Biochemist: The target is a BON domain-containing protein from Micromonospora.

Target sequence: MTYPWFFPHEFPSLFETRPTSEDARLACRLLDRMQRDPLLRHERICIEVQNRVVILDGVVSSAEVSAAAHDRAWSTPGVHDVNNRLRASAD

Starting minibinder: SLEDSLEYLYAMSDRDLIEWIQENYGEEIDPDASVIIRVPLYDPNTVLVSAADKDGQPREFEVPLSELEEQ

Modelled complex:
Amino acid sequence: MTYPWFFPHEFPSLFETRPTSEDARLACRLLDRMQRDPLLRHERICIEVQNRVVILDGVVSSAEVSAAAHDRAWSTPGVHDVNNRLRASAD
Amino acid sequence: SLEDSLEYLYAMSDRDLIEWIQENYGEEIDPDASVIIRVPLYDPNTVLVSAADKDGQPREFEVPLSELEEQ
């Protein structure tokens, strides 16, 4: 069984709508905040925002980086939930 | 700007996005695929546009903001 990396994020529903202008503004706020953080700005993190839910995906250098990205996402104004899919590179 | 580019992409339907991808990248994408748009932290001048091709295989396109601002 192949894991579908295009699979919808954790909040599928019959009423799911496309991302809005508010989600675009939220994504830009989060990106700016993460780029200003020297712990995060060089990490291979991808950000998706839909209905004020932040989905973080990628492989990061450590569990500390994953936790820092998670905390940064939650602290960003307008975020309703965070789906952290980051994986730390091999132990 | 990245915000303007995201708003532009968000305003397009998935089908319109797929047609745009096929016209600009020459790949055959499933016309009924869902399109996912992501922003890479490590390359903030690029937007990642993802959709399944006709064989169900995931495809991802790195779209520079400059291409979106030409619209």

All structures and binding effects here are computed predictions, untested by experiment.

What does E7K/L41V do to the binder?

Structural biologist: The modelled interaction gets stronger, so this becomes the parent, the design that further mutations build on. In a binder loop, Val41 keeps leucine's contacts with target Leu31 and Met34, adds Ile47, and gains a backbone hydrogen bond to Gln35. The shorter side chain may fit this hydrophobic patch better, but Lys7 arrives with it, near the target's like-charged Arg25, so neither can be credited alone.

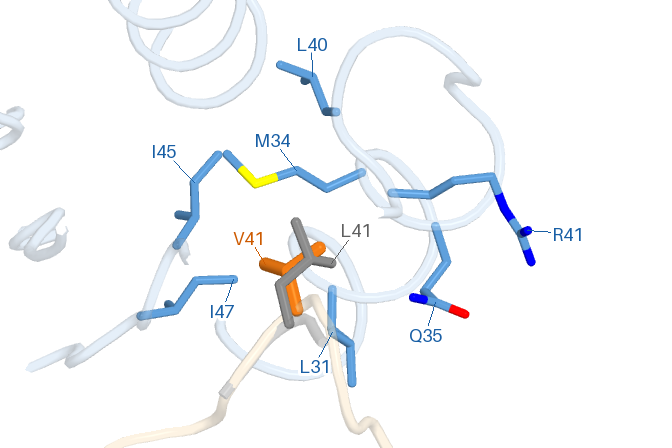
L41V by target Leu31, Met34 and Ile47, with the old side chain gray, the new orange and target residues blue. Dashes in these pictures mark polar contacts in a single prediction; some don't hold up in repeat predictions, and the text doesn't count them.

Biochemist: What about Y42W/L48V?

Structural biologist: It ranks worse. At loop position 42, tryptophan keeps target Arg44 and trades Glu43 for Ile45 and Cys46, while binder residue 48 loses its light touch on Cys46. Either mutation could be responsible.

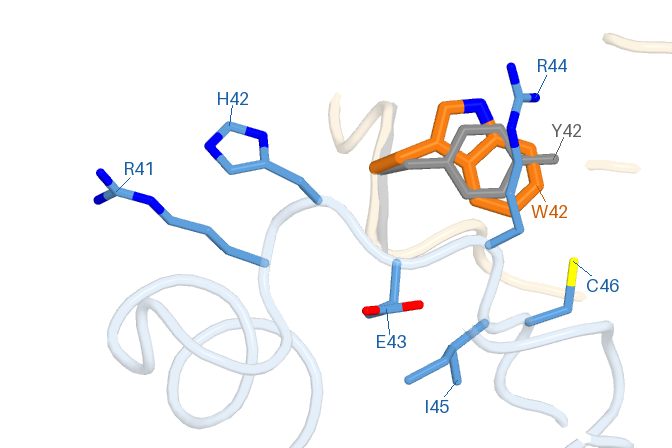
Y42W beside target Arg44, Ile45 and Cys46.

Biochemist: And E3S/Y42F?

Structural biologist: Predicted affinity is lower. Ser3, in the binder's first helix, loses target Arg25, whose charge probably suits glutamate. Phe42, lacking tyrosine's hydroxyl, moves from target Glu43 and Arg44 to His42.

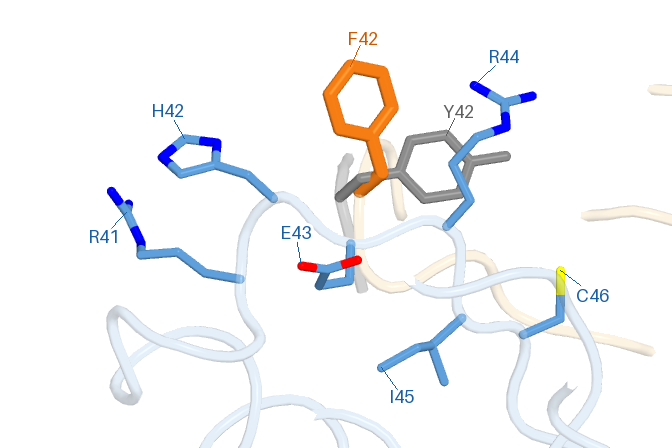
Y42F near target His42, Glu43 and Arg44.

Biochemist: How does D14Y/E27A/D32G/Y42W fare?

Structural biologist: It is predicted to boost binding and becomes the parent. Tyr14, in the binder's second helix, replaces a salt bridge to target Arg18 with packing, plausibly because aromatic rings pair well with arginine. Trp42 again lies against target Arg44, Ile45 and Cys46, while binder positions 27 and 32 have no stable contact before or after. Y42W also appeared in a weaker design, so the gain belongs to the combination.

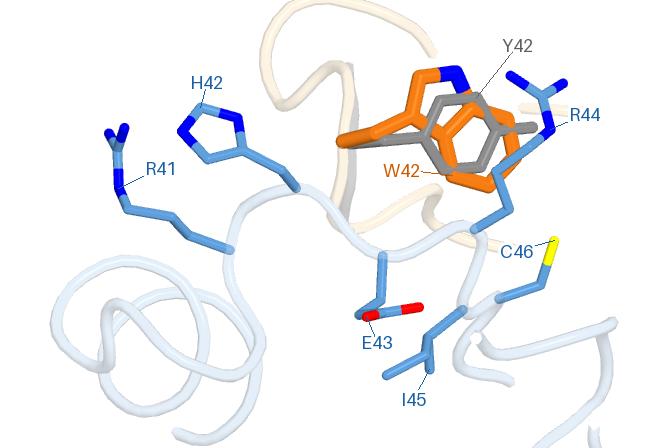
Y42W alongside target residues Arg41 through Cys46.

Biochemist: What happens with R38K/A52R?

Structural biologist: Predicted affinity is about the same, and the parent stays. Lys38, on the binder's first strand, loses target Glu48 but retains Cys46 and the salt bridge to Asp57, suggesting that either positive side chain serves. Binder Arg52 finds no lasting partner.

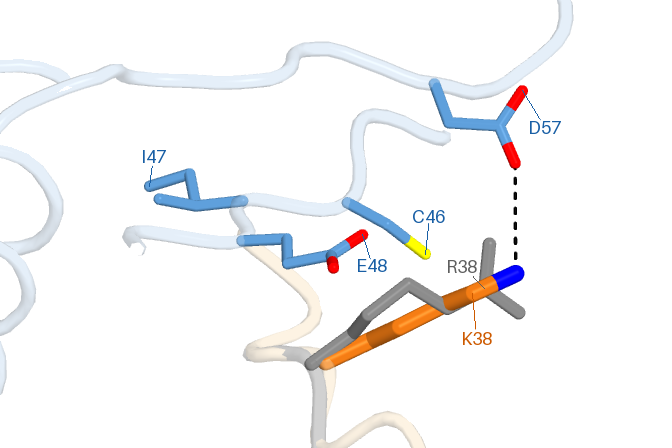
R38K near target Cys46, Glu48 and Asp57.

Biochemist: And L9M/Y14I?

Structural biologist: The modelled interaction gets much weaker. Target Arg18 loses its packing against binder residue 14 and its backbone hydrogen bonds with binder residues 9 and 12. Dismantling that arrangement is a likely cause.

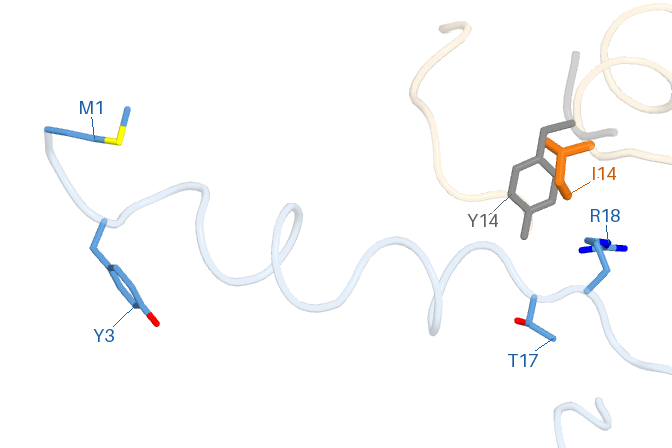
Y14I near target Thr17 and Arg18.

Biochemist: What does E3D/L6I/S13V/I36M give?

Structural biologist: It ranks far worse, and the binder shifts position. Its first helix loses contact with target Ser21, Ala24, Arg25 and Cys28, perhaps because Asp3 is shorter and Ile6 branches closer to the backbone. Val13 gives up a faint contact with target Arg18, while Met36 still only grazes target Glu48.

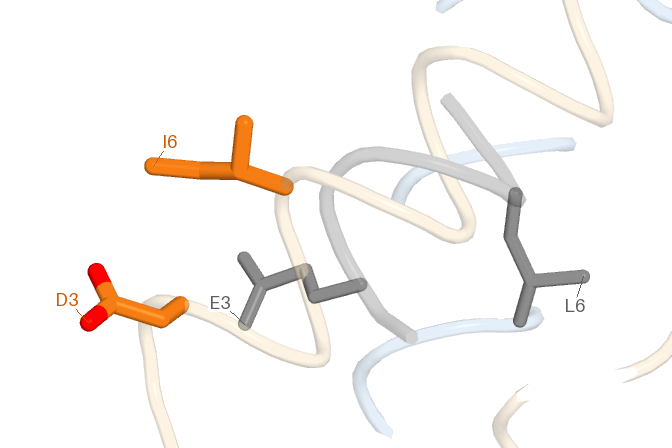
E3D/L6I, with the old binder laid onto the new pose.

Biochemist: How about K7V/S34Q/W42E/S50R?

Structural biologist: Predicted affinity is much lower. Glu42 only brushes the target, giving up tryptophan's broad packing. Val7 moves from target Ser21 to Arg25, Gln34 reaches target Phe6, and Arg50 grazes target Asp57, apparently without compensating.

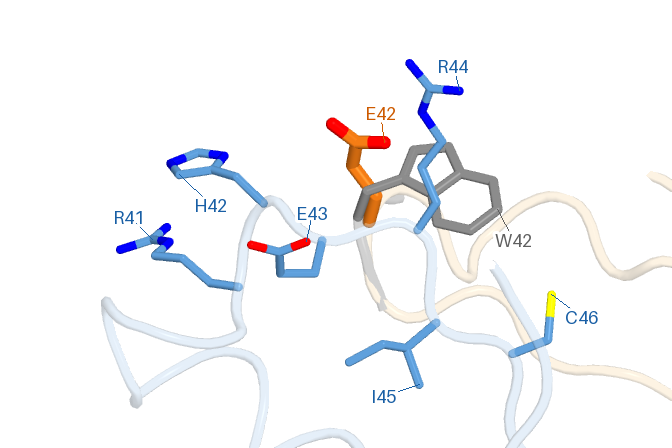
W42E beside target Glu43, Arg44 and Cys46.

Biochemist: And A33V/V35E/V41I/A51P?

Structural biologist: These are predicted to diminish binding sharply, despite a new salt bridge from Glu35 to target Arg18. Ile41 loses valine's contact with target Ile47. Pro51 has no stable target contact, but proline lacks a backbone NH and could disturb the binder's second strand.

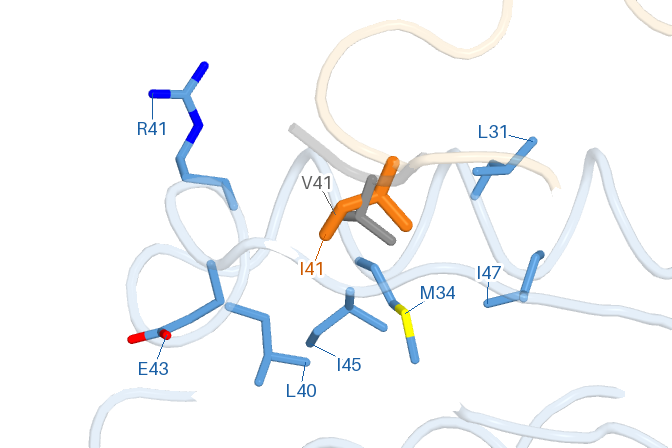
V41I among target Leu31, Met34, Ile45 and Ile47.

Biochemist: What comes of Y10F/I36E?

Structural biologist: It ranks about level with the parent, which is kept. Phe10 still rests on target Pro19, Asp23 and Ala24 but loses the hydrogen bond to Arg18, so the ring may matter more than that bond. Glu36 sits near the target's like-charged Glu48 without an evident net cost.

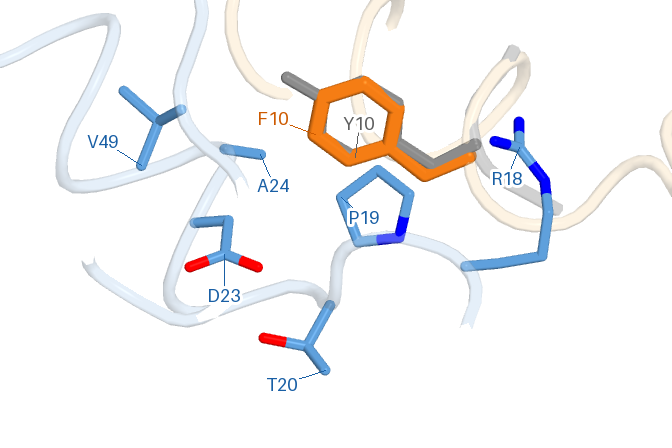
Y10F by target Arg18, Pro19, Asp23 and Ala24.

Biochemist: And E3Q/L48E?

Structural biologist: The modelled interaction becomes far weaker. Neutral Gln3 keeps target Cys28 but loses Arg25, consistent with a role for glutamate's charge. The binder shifts, leaving target Ser21, and its Glu48 lacks leucine's slight contact with target Cys46.

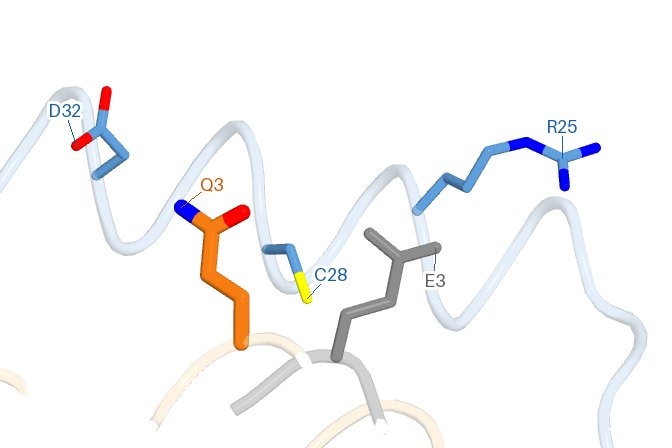
E3Q near target Arg25, Cys28 and Asp32.

Biochemist: Where does Y14D/W20F/L48I/S50E land?

Structural biologist: It ranks worse. Asp14 restores the salt bridge to target Arg18 in place of ring packing, and binder Arg38 loses target Glu48. That fits a preference for tyrosine, although the other mutations, whose target contacts stay minimal, could act through the binder's fold.

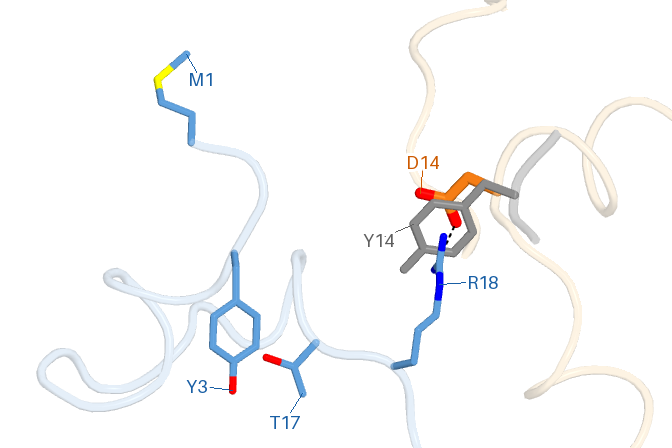
Y14D near target Thr17 and Arg18.

Biochemist: What about E3D/A51V?

Structural biologist: Predicted affinity is far lower. Asp3 keeps the negative charge yet loses target Arg25 and only skims Cys28, so reach probably matters too. Binder Leu6 and Lys7 slip off target Ala24 and Ser21. Val51 has no persistent contact, though an indirect effect is possible.

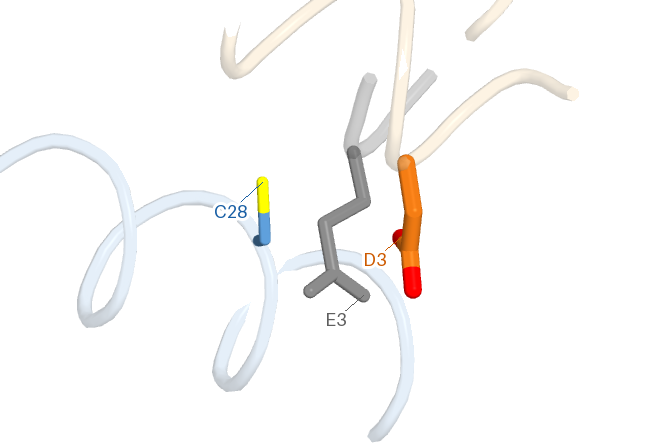
E3D near target Cys28, with the old binder laid onto the new pose.

Biochemist: And V35R/A52W?

Structural biologist: The pair is predicted to diminish binding greatly. Arg35, in a binder loop, brings positive charge near target Arg18, which loses its packing with Tyr14 of the binder. Repulsion is a plausible cause, while Trp52 forms no steady contact with the target.

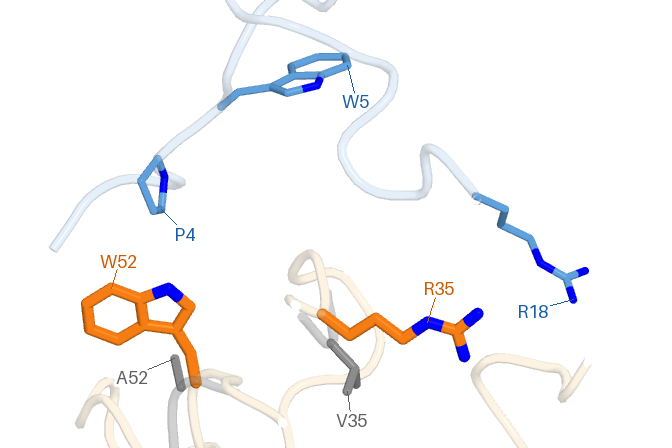
V35R/A52W with target Pro4, Trp5 and Arg18.

Biochemist: How does Y14S/S34P/S50Q/A52R compare?

Structural biologist: It ranks much worse. Little Ser14 hardly reaches target Arg18, where the ring used to lie. Pro34 picks up target Phe15, and Gln50 and Arg52 brush aromatic residues near the target's N terminus, but these seem poor substitutes.

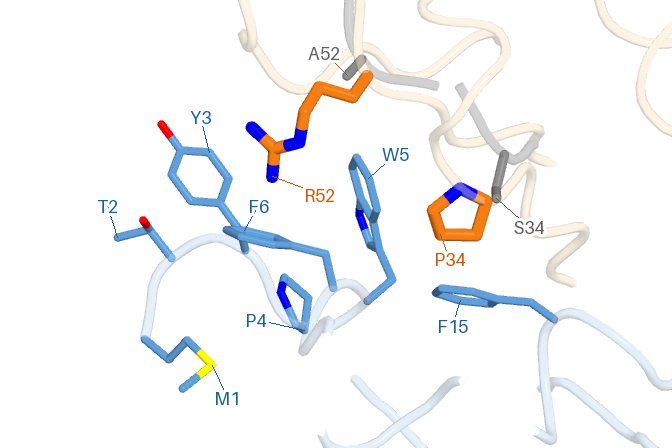
S34P/A52R with target Tyr3, Phe6 and Phe15.

Biochemist: And S34A/A52R?

Structural biologist: The modelled interaction is essentially unchanged, so the parent stands. Neither binder position holds a steady contact before or after, which may explain the tolerance.

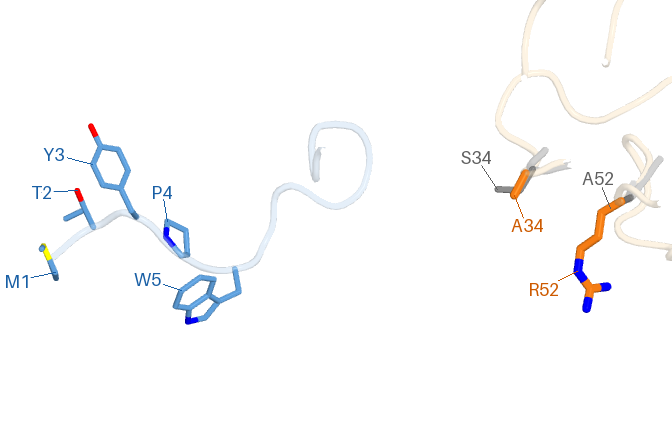
S34A/A52R with target residues Met1 through Trp5.

Biochemist: What does Y14V/W42Y do?

Structural biologist: Predicted affinity drops steeply. Val14 scarcely meets target Arg18, and Tyr42 returns to target Glu43 and Arg44, leaving Ile45 and Cys46. Lost packing at either site could contribute.

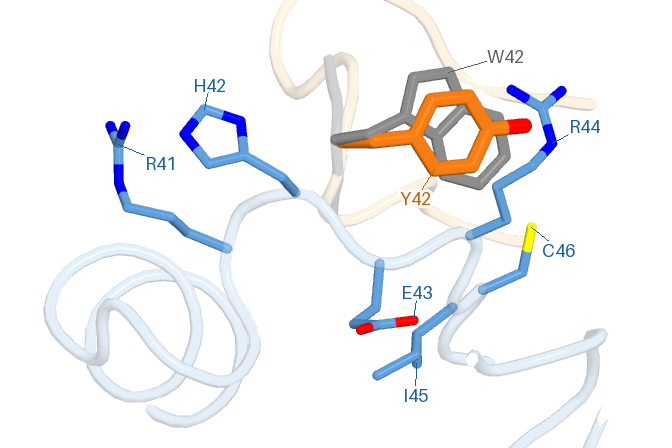
W42Y beside target Glu43, Arg44, Ile45 and Cys46.

Biochemist: How about L2H/E3H/I36V/V39D?

Structural biologist: It ranks far worse, and its placement on the target is too uncertain to read contacts from. In the parent, Val39 lies against target Leu31 and pairs its backbone with Ile47. Burying a charge there could be costly, but that is conjecture.

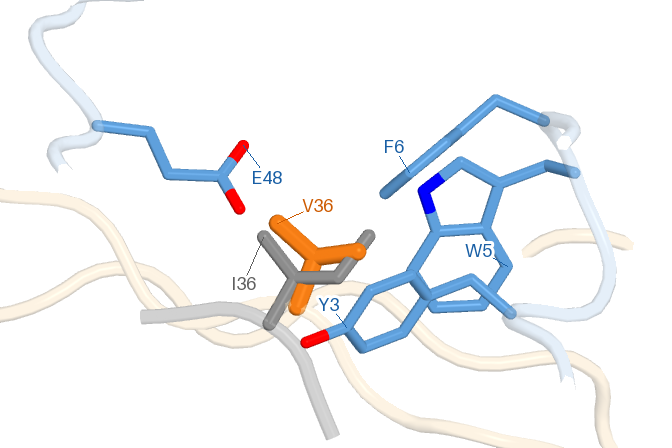
I36V near target Trp5, Phe6 and Glu48, with the variant laid onto the parent's pose.

Biochemist: And L9V/Y10G/Y14E/V39F?

Structural biologist: The modelled interaction gets much weaker, and the binder moves. Its positions 9 and 10 lose their hydrogen bonds to target Arg18, and glycine removes the ring that covered target Pro19, Asp23 and Ala24. Glu14 forms a salt bridge with target Arg18 and bulkier Phe39 adds target Ala27 and Ile47, seemingly too little to offset the first helix's losses.

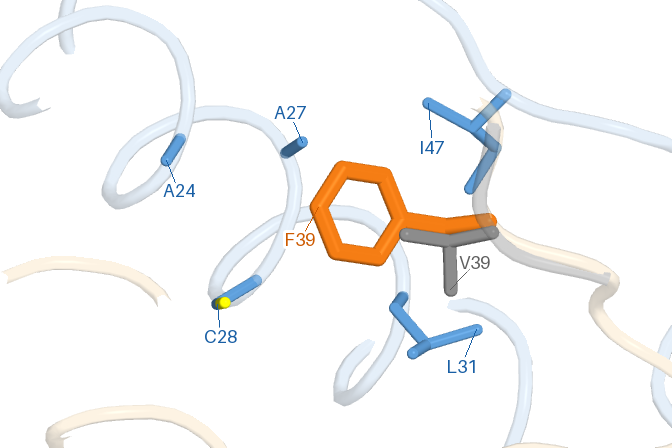
V39F by target Ala27, Leu31 and Ile47.

Biochemist: Which design is best overall?

Structural biologist: The one carrying E7K/D14Y/E27A/D32G/L41V/Y42W. It ranks better than the starting binder, and its interface is predicted with confidence.

Its sequence: SLEDSLKYLYAMSYRDLIEWIQENYGAEIDPGASVIIRVPVWDPNTVLVSAADKDGQPREFEVPLSELEEQ

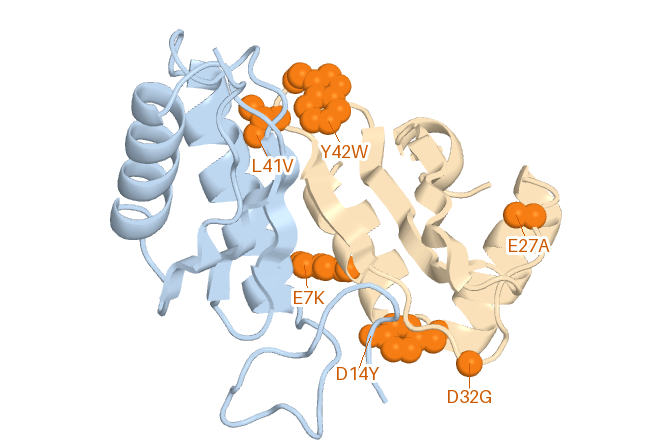
The final complex, with the target pale blue, the binder pale orange and side chains that differ from the start as orange spheres.

Biochemist: So what does this target want from a binder?

Structural biologist: Mutations always came in groups, so individual preferences are inferences. The predictions favor surrounding target Arg18 with an aromatic ring at binder position 14 and backbone hydrogen bonds involving positions 9 and 12. Along the binder's first helix, they favor Leu2 on target Cys28, a full-length glutamate at 3 for target Arg25, Leu6 on target Ala24, and tyrosine or phenylalanine at 10.

In the binder's first strand and following loop, they favor a positive side chain at 38 for target Asp57, and compact valines at 39 and 41 that cover target Leu31 while pairing backbones with Ile47 and Ile45. Tryptophan at 42 suits target Arg44 through Cys46, at least alongside binder Tyr14.

The changes to avoid, judging by the designs that rank worse, are shortening or neutralizing binder Glu3, removing the rings at 10, 14 or 42, placing positive charge beside target Arg18, and putting a charge at binder position 39 or proline in its second strand.